# Binding an acidic surface on a DUF551 protein

Carboxylates are costly to bury unless a partner replaces the water they lose, whereas nonpolar side chains favor close cover. The site on this DUF551 domain-containing protein from Enterobacteriaceae posed both problems, with acidic loops lying among aromatic and aliphatic residues. All structures and binding outcomes described here were computed, not measured.

Target sequence: MSETSTSSPGTPAGWISCSDAVPAEYCDVILLDDLGNVFPGSWDKVFCPTRGGNKMAFVDKDGVEVESSTHWMPLPEPPQEVNQ

Starting 93-residue minibinder: SARDARIIARAIREVDRVLTDEIRRALREELPDVFEEWERLKREGGSFKELLKVVNIIKYILEDNGFPEEVVEAIRAINREIMQLKLRAKAAG

Co-folded model of the target and the binder:
């Protein structure tokens, strides 16, 4: 149980370690990789021949698995200035 | 773009250098459609998305078939590099 090693130096509050938790299925998130890149992605299905066809993984906007993801963050609510 | 095509061609050659005859045979036997797609990428090139999806499948095959960690790590490193180049190409816009 890895668990309480969540002291990520320099990581702002709100980042969640990929090893601690995963988002809801098909949820859009912000991803952080191990080189410090921050980019949009989601928790989505990818083809995995060794798991009976599909598994859930972190992917970028094109559906490409980002194995180097270390943390994720929920998308913030948009400001009220946008049309509904 | 022409720059992206050159990057992709180089990445394909790097992956191909890791794929021994033993690995290619296993891929062809287990996932012939994926093997055919890899052969097409070598011949024609493709997009970052197309390349990454195939290389990711190759990685899973290597992990599950107990290939030496050195080979698995080589594929992981190349996959990561291609992904970084994809992310940078998108950011550069």
């Amino acid at each position: 149980m890895s668990e309480t090693s969540t002291s990520s130096p320099g990581t702002p509050a709100g980042w969640i370690s990929c090893s601690d938790a995963v988002p809801a299925e098909y949820c859009d998130v912000i991803l952080l990789d191990d080189l410090g890149n921050v980019f949009p992605g989601s928790w989505d299905k990818v083809f995995c021949p060794t798991r009976g066809g599909n598994k859930m993984a972190f992917v970028d906007k094109d559906g490409v698995e980002v194995e180097s993801s270390t943390h994720w963050m929920p998308l913030p609510e948009p400001p009220q200035e946008v049309n509904q | 773009s022409a720059r992206d095509a050159r990057i992709i061609a180089r990445a394909i050659r790097e992956v191909d250098r890791v794929l021994t005859d033993e690995i290619r045979r296993a891929l062809r036997e287990e996932l012939p459609d994926v093997f055919e797609e890899w052969e097409r990428l070598k011949r024609e090139g493709g997009s970052f998305k197309e390349l990454l999806k195939v290389v990711n499948i190759i990685k899973y095959i290597l992990e599950d078939n107990g290939f030496p960690e050195e080979v698995v790590e080589a594929i992981r490193a190349i996959n990561r590099e291609i992904m970084q180049l994809k992310l940078r190409a998108k950011a550069a816009g």

The binder met the target mainly through helices 4 and 5. A script chose the swaps, and each variant was built on and compared with the baseline, the best design up to that point. Swapped positions always belong to the binder.

## Y60→R/Q84→A/K90→L

The Y60→R/Q84→A/K90→L variant ranked far worse and had no reliable pose. Y60 on helix 4 had hydrogen-bonded to target K55 and E65. On helix 5, Q84 had hydrogen-bonded to target D33 and N37, and K90 had paired with target D62. Alanine and leucine cannot supply such polar contacts, although no swap could be blamed individually.

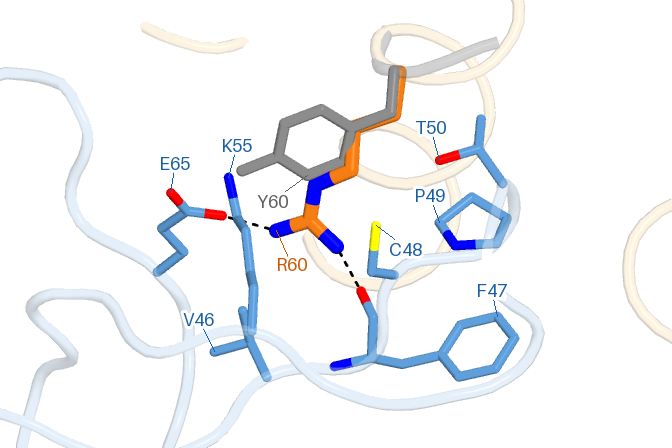
Y60→R beside target F47, C48, K55 and E65, with the old side chain gray, the new one orange and target residues blue. Here and below, any dashes link polar atoms that lie close in one sampled model; the discussion ignores those that don't recur across predictions.

## N56→D/E63→D/K90→F

With N56→D/E63→D/K90→F, the predicted effect was strongly negative, leaving the binder's placement uncertain. N56 on helix 4 had hydrogen-bonded to target E65, which aspartate would probably repel. Phenylalanine could not replace the K90 salt bridge to target D62, while binder E63 had lacked a stable contact.

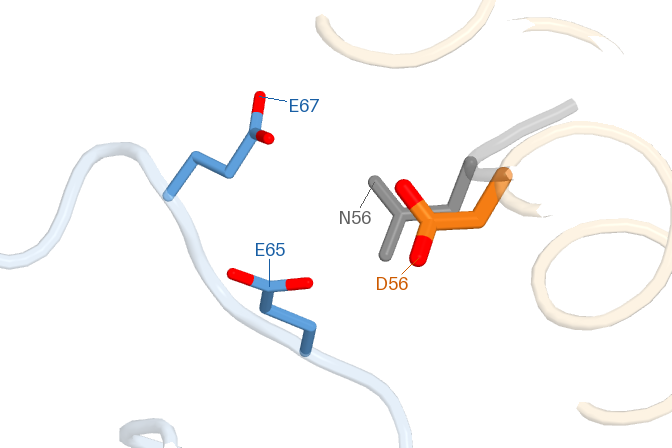
N56→D near target E65 and E67.

## K59→R

K59→R ranked better and became the baseline. On helix 4, lysine had formed a salt bridge with target E67; arginine reached both E65 and E67, plausibly through its broader guanidinium group. The hydrogen bond from binder N56 moved to the backbone of target E65, and binder M83 lost contact with target V66.

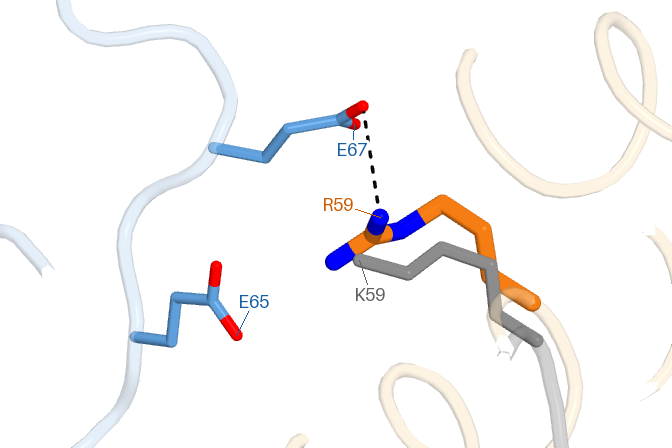
K59→R with target E65 and E67.

## V34→Y/R76→K/L85→E

The modelled interface improved with V34→Y/R76→K/L85→E, and all three swaps were carried forward. Y34 on helix 3 grazed target F47 and P49, where valine had made no lasting contact. On helix 5, K76 preserved the salt bridge to target E67, and position 85 stayed off the interface.

Binder R59 lost its bridge to target E67, but binder E63 also ceased to crowd that like charge. Added nonpolar contact or reduced repulsion may have helped.

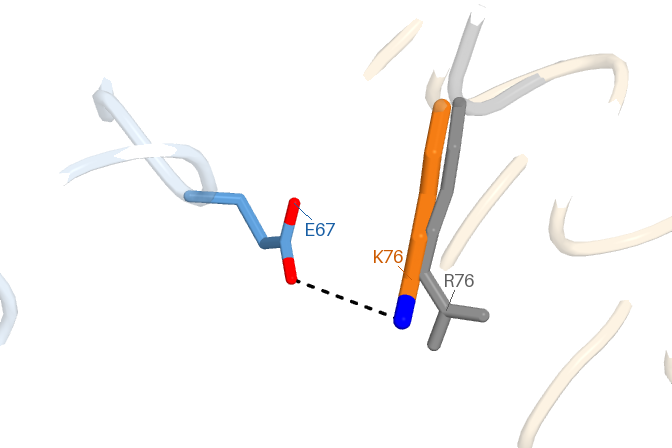
R76→K next to target E67.

## L52→V/R59→D/L87→K

L52→V/R59→D/L87→K was a much poorer predicted binder, without a dependable pose. L52 on helix 4 had rested against target V64, and L87 on helix 5 against target N37 and F39. The swaps shortened the former, charged the latter and put an acid where R59 had paired with target E65. Any of these could have hurt.

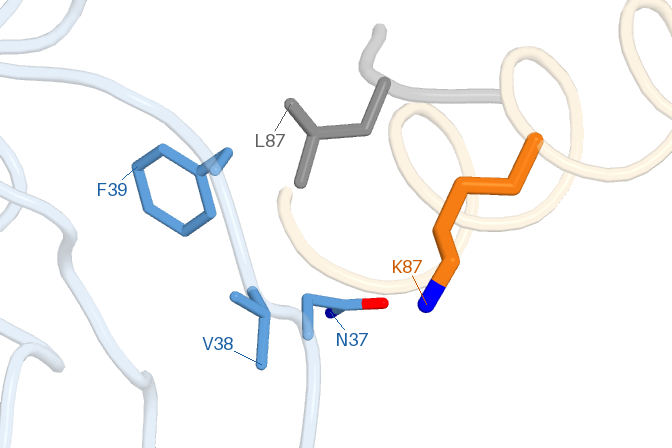
L87→K near target N37, V38 and F39, with the variant laid onto the earlier pose.

## L31→I/R80→H/K86→L

Combining L31→I/R80→H/K86→L gave a far worse ranking and no trustworthy placement. Loop residue L31 had touched target P49. On helix 5, R80 had paired with target D34, and K86 with target D60 and D62. Leucine and a largely neutral histidine probably left these acids poorly compensated.

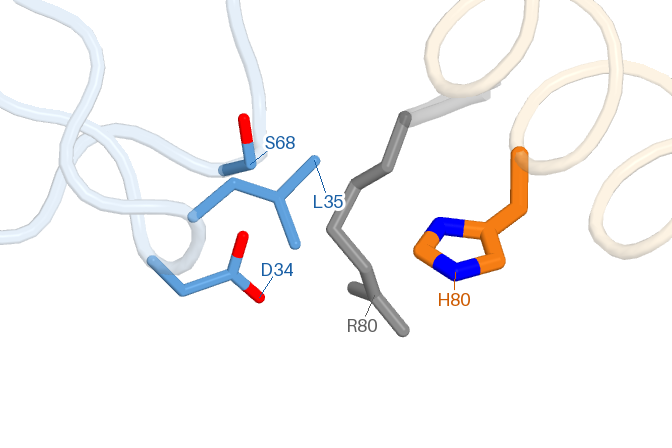
R80→H beside target D34, L35 and S68.

## D4→N/E29→R/M83→F

For D4→N/E29→R/M83→F the predicted effect was positive, and this variant became the baseline. On helix 5, M83 had touched target D60, whereas phenylalanine also reached target F39 and V66. Its ring filling a nonpolar patch was a plausible cause. However, the swaps on helices 1 and 2, though without stable target contacts, made the binder more positive and might also have contributed.

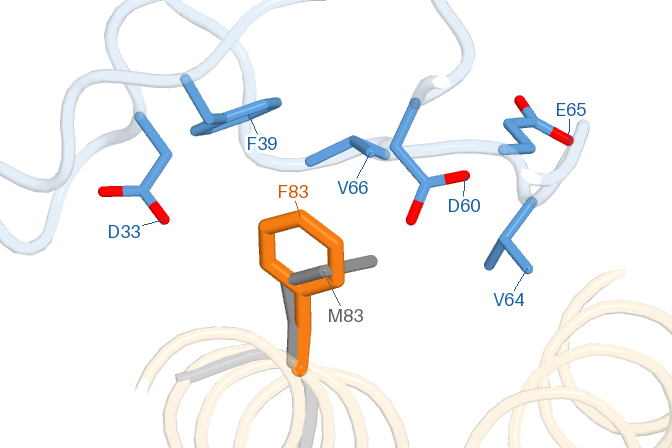
M83→F among target residues including F39, D60 and V66.

## R59→K

Reverting R59→K ranked far worse. Lysine paired with target E67 in place of E65, and binder N56 lost its hydrogen bond to the E65 backbone. Binder D64 also lost its bonds to target T50 and R51, while binder F83 gained contact with target V64. As in the forward swap, arginine was favored, suggesting that its geometry supported the surrounding network in a way charge alone did not.

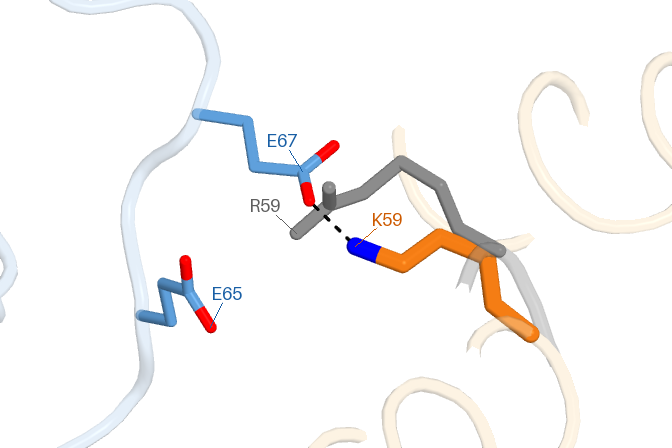
R59→K with target E65 and E67.

## A11→L/L27→Y/E30→L

The modelled interface deteriorated sharply with A11→L/L27→Y/E30→L. On helix 2, Y27 made new contact with target P49 and T50, while position 30 lost its faint touch on T50; position 11 stayed clear. Binder L31, K49 and K53 parted from target P49, D62 and V64, respectively. The new contact may have come at the cost of shifting the binder.

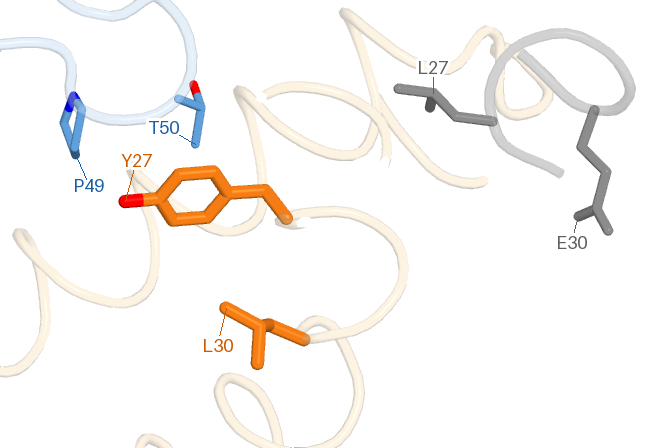
L27→Y and E30→L near target P49 and T50, with the old binder laid onto the new pose.

## R80→M/L87→F/K90→Y

R80→M/L87→F/K90→Y ranked far below the baseline, with no well-defined pose. These helix 5 swaps removed the charges that had paired with target D34 and D62, and enlarged the side chain facing target N37 and F39. Lost attraction and crowding were both possible causes.

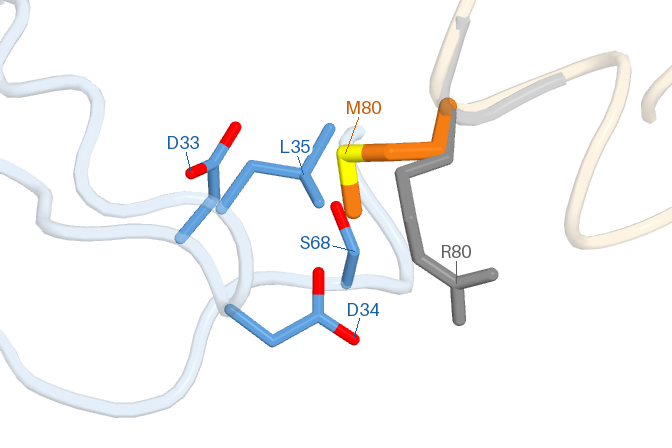
R80→M near target D33, D34, L35 and S68, with the variant laid onto the earlier pose.

## W38→F/V71→Y/I78→L

W38→F/V71→Y/I78→L produced a poorer predicted binder. None of these positions, on helices 3 and 5, held a target contact before or after. Binder I57 gained target F47, but binder L31, K53 and L87 lost target P49, V64 and F39, respectively. The effect was presumably indirect, perhaps through altered helix packing.

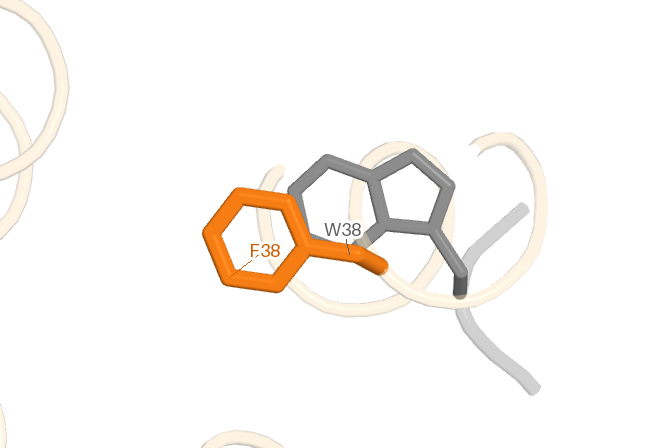
W38→F, with no target residue close enough to be drawn.

## R80→Q

The single swap R80→Q ranked worse. Glutamine kept the contact with target L35 and hydrogen-bonded to target D33, D34 and S68, but gave up the salt bridge to D34. Binder K76 also fitted less closely against target E67. Neutral hydrogen bonds apparently did not fully replace a charge beside these acids.

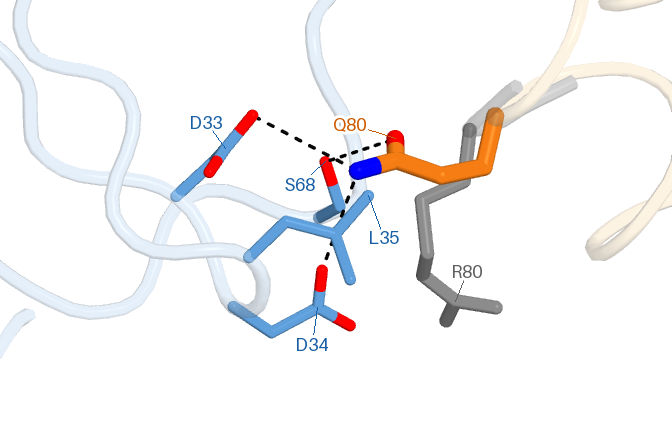
R80→Q with target D33, D34, L35 and S68.

## E30→T/N56→Y/L87→V

With E30→T/N56→Y/L87→V the ranking fell steeply, and the pose became unreliable. E30 had only brushed target T50. Tyrosine may have been too bulky where N56 had bonded to the backbone of target E65, and valine too short to replace L87 against target N37 and F39.

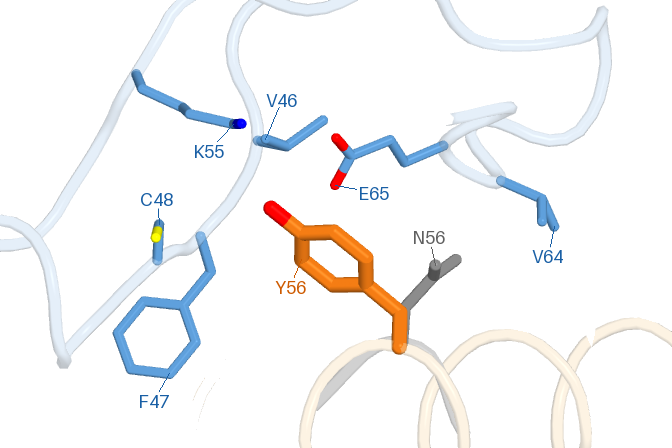
N56→Y near target residues including K55, V64 and E65, with the variant laid onto the earlier pose.

## K86→Y

The predicted effect of K86→Y was large and negative. Tyrosine hydrogen-bonded to target D60 and touched target V64, but could not reproduce lysine's salt bridges to D60 and D62. Although binder K90 gained a bridge to target D60, binder K49, K53 and N56 all lost contacts along the same loop. This acidic pair seemed to need a cation at position 86.

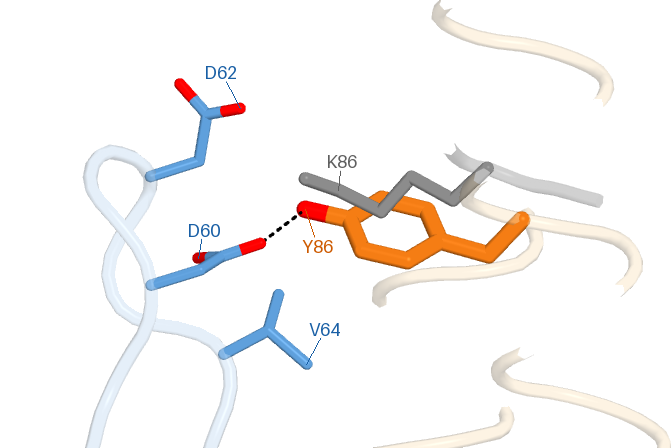
K86→Y with target D60, D62 and V64.

## Y34→R

Y34→R left the ranking essentially unchanged and was not retained. Tyrosine had lain against target F47, which arginine only skimmed, while binder I57 and Y60 gained contact with target F47 and P49, respectively. The ring therefore seemed dispensable, perhaps because other residues compensated.

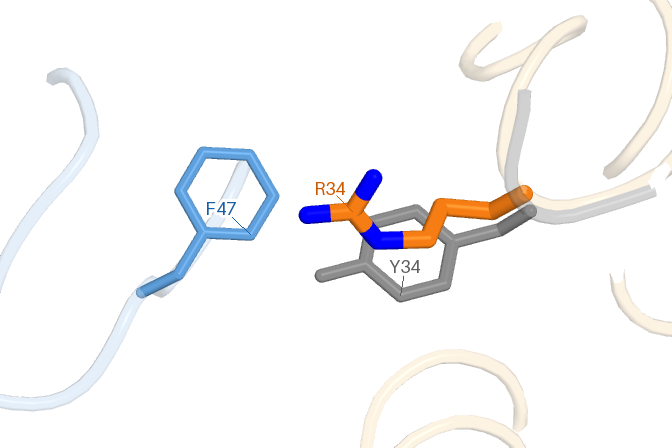
Y34→R beside target F47.

## K49→H/K53→R/E63→D

The modelled interface deteriorated with K49→H/K53→R/E63→D, all on helix 4. H49 kept contact with target V64 and hydrogen-bonded to the backbone of target D62, but R53 lost lysine's contact with V64. The shorter D63 no longer paired with target R51, and binder D64 lost its bridge there too. Either region could have accounted for the decline.

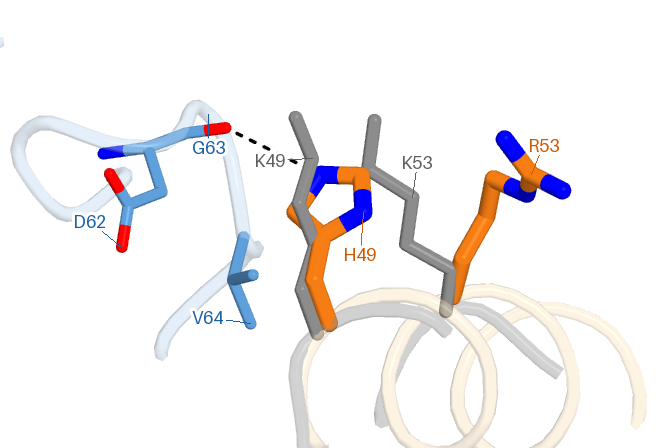
K49→H and K53→R near target D62, G63 and V64.

## L52→M/K86→M/L87→M

L52→M/K86→M/L87→M was a far poorer predicted binder. M52 still met target V64, but M86 made only marginal contact with target D60 and formed no salt bridges. M87 kept target N37 while losing F39, and binder F83 parted from target D60. The missing charge at position 86 was a likely contributor, consistent with K86→Y.

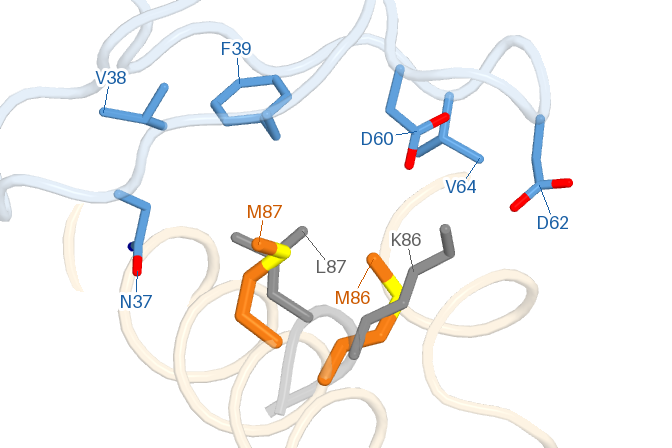
L87→M and K86→M near target N37, F39, D60 and D62.

## L52→V

On its own, L52→V ranked far worse. Valine still touched target V64, although neighboring binder K53 no longer did. This small contact change hardly explained so large a decline. Valine's shorter reach and lower helix propensity may have unsettled helix 4, and the swap could have contributed to the earlier L52→V/R59→D/L87→K result.

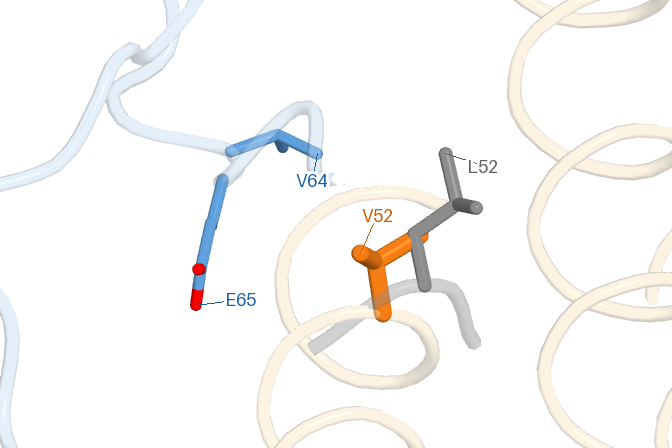
L52→V beside target V64 and E65.

## What this target wants from a binder

The best design was the baseline reached with D4→N/E29→R/M83→F, which also carried K59→R and V34→Y/R76→K/L85→E. It ranked far better than the start, and its interface was predicted with confidence.

Final sequence: SARNARIIARAIREVDRVLTDEIRRALRRELPDYFEEWERLKREGGSFKELLKVVNIIRYILEDNGFPEEVVEAIKAINREIFQEKLRAKAAG

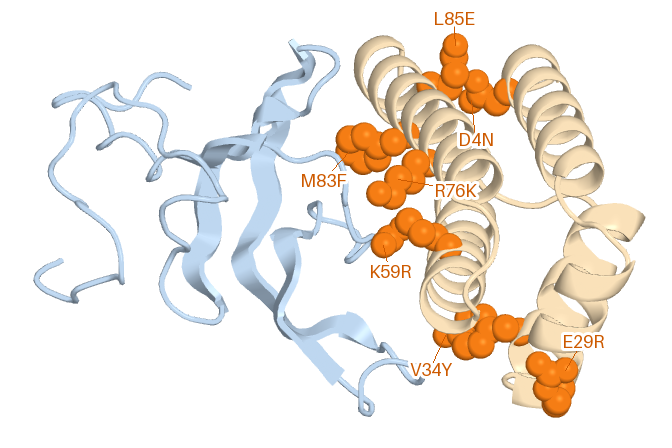
The final complex, with the target pale blue, the binder pale orange and side chains differing from the start as orange spheres.

The predictions favored cations placed against the target's acids. Single swaps supported binder R59 at target E65, R80 at D34, and K86 at D60 and D62. Binder K76 and K90 added bridges to target E67 and D62, but were not tested alone.

Among nonpolar contacts, leucine at binder position 52 was strongly preferred to valine against target V64. Binder F83 and L87 covered target F39, although their support came only from combined swaps. The same caution applied to the hydrogen bonds from binder N56, Y60 and Q84, and to the acids at 63 and 64 facing target R51. Position 34 accepted either tyrosine or arginine.

The predictions argued against neutralizing positions 80 or 86, even in exchange for hydrogen bonds, against treating lysine as equivalent to arginine at 59, and against assuming that added contacts or swaps away from the interface were harmless.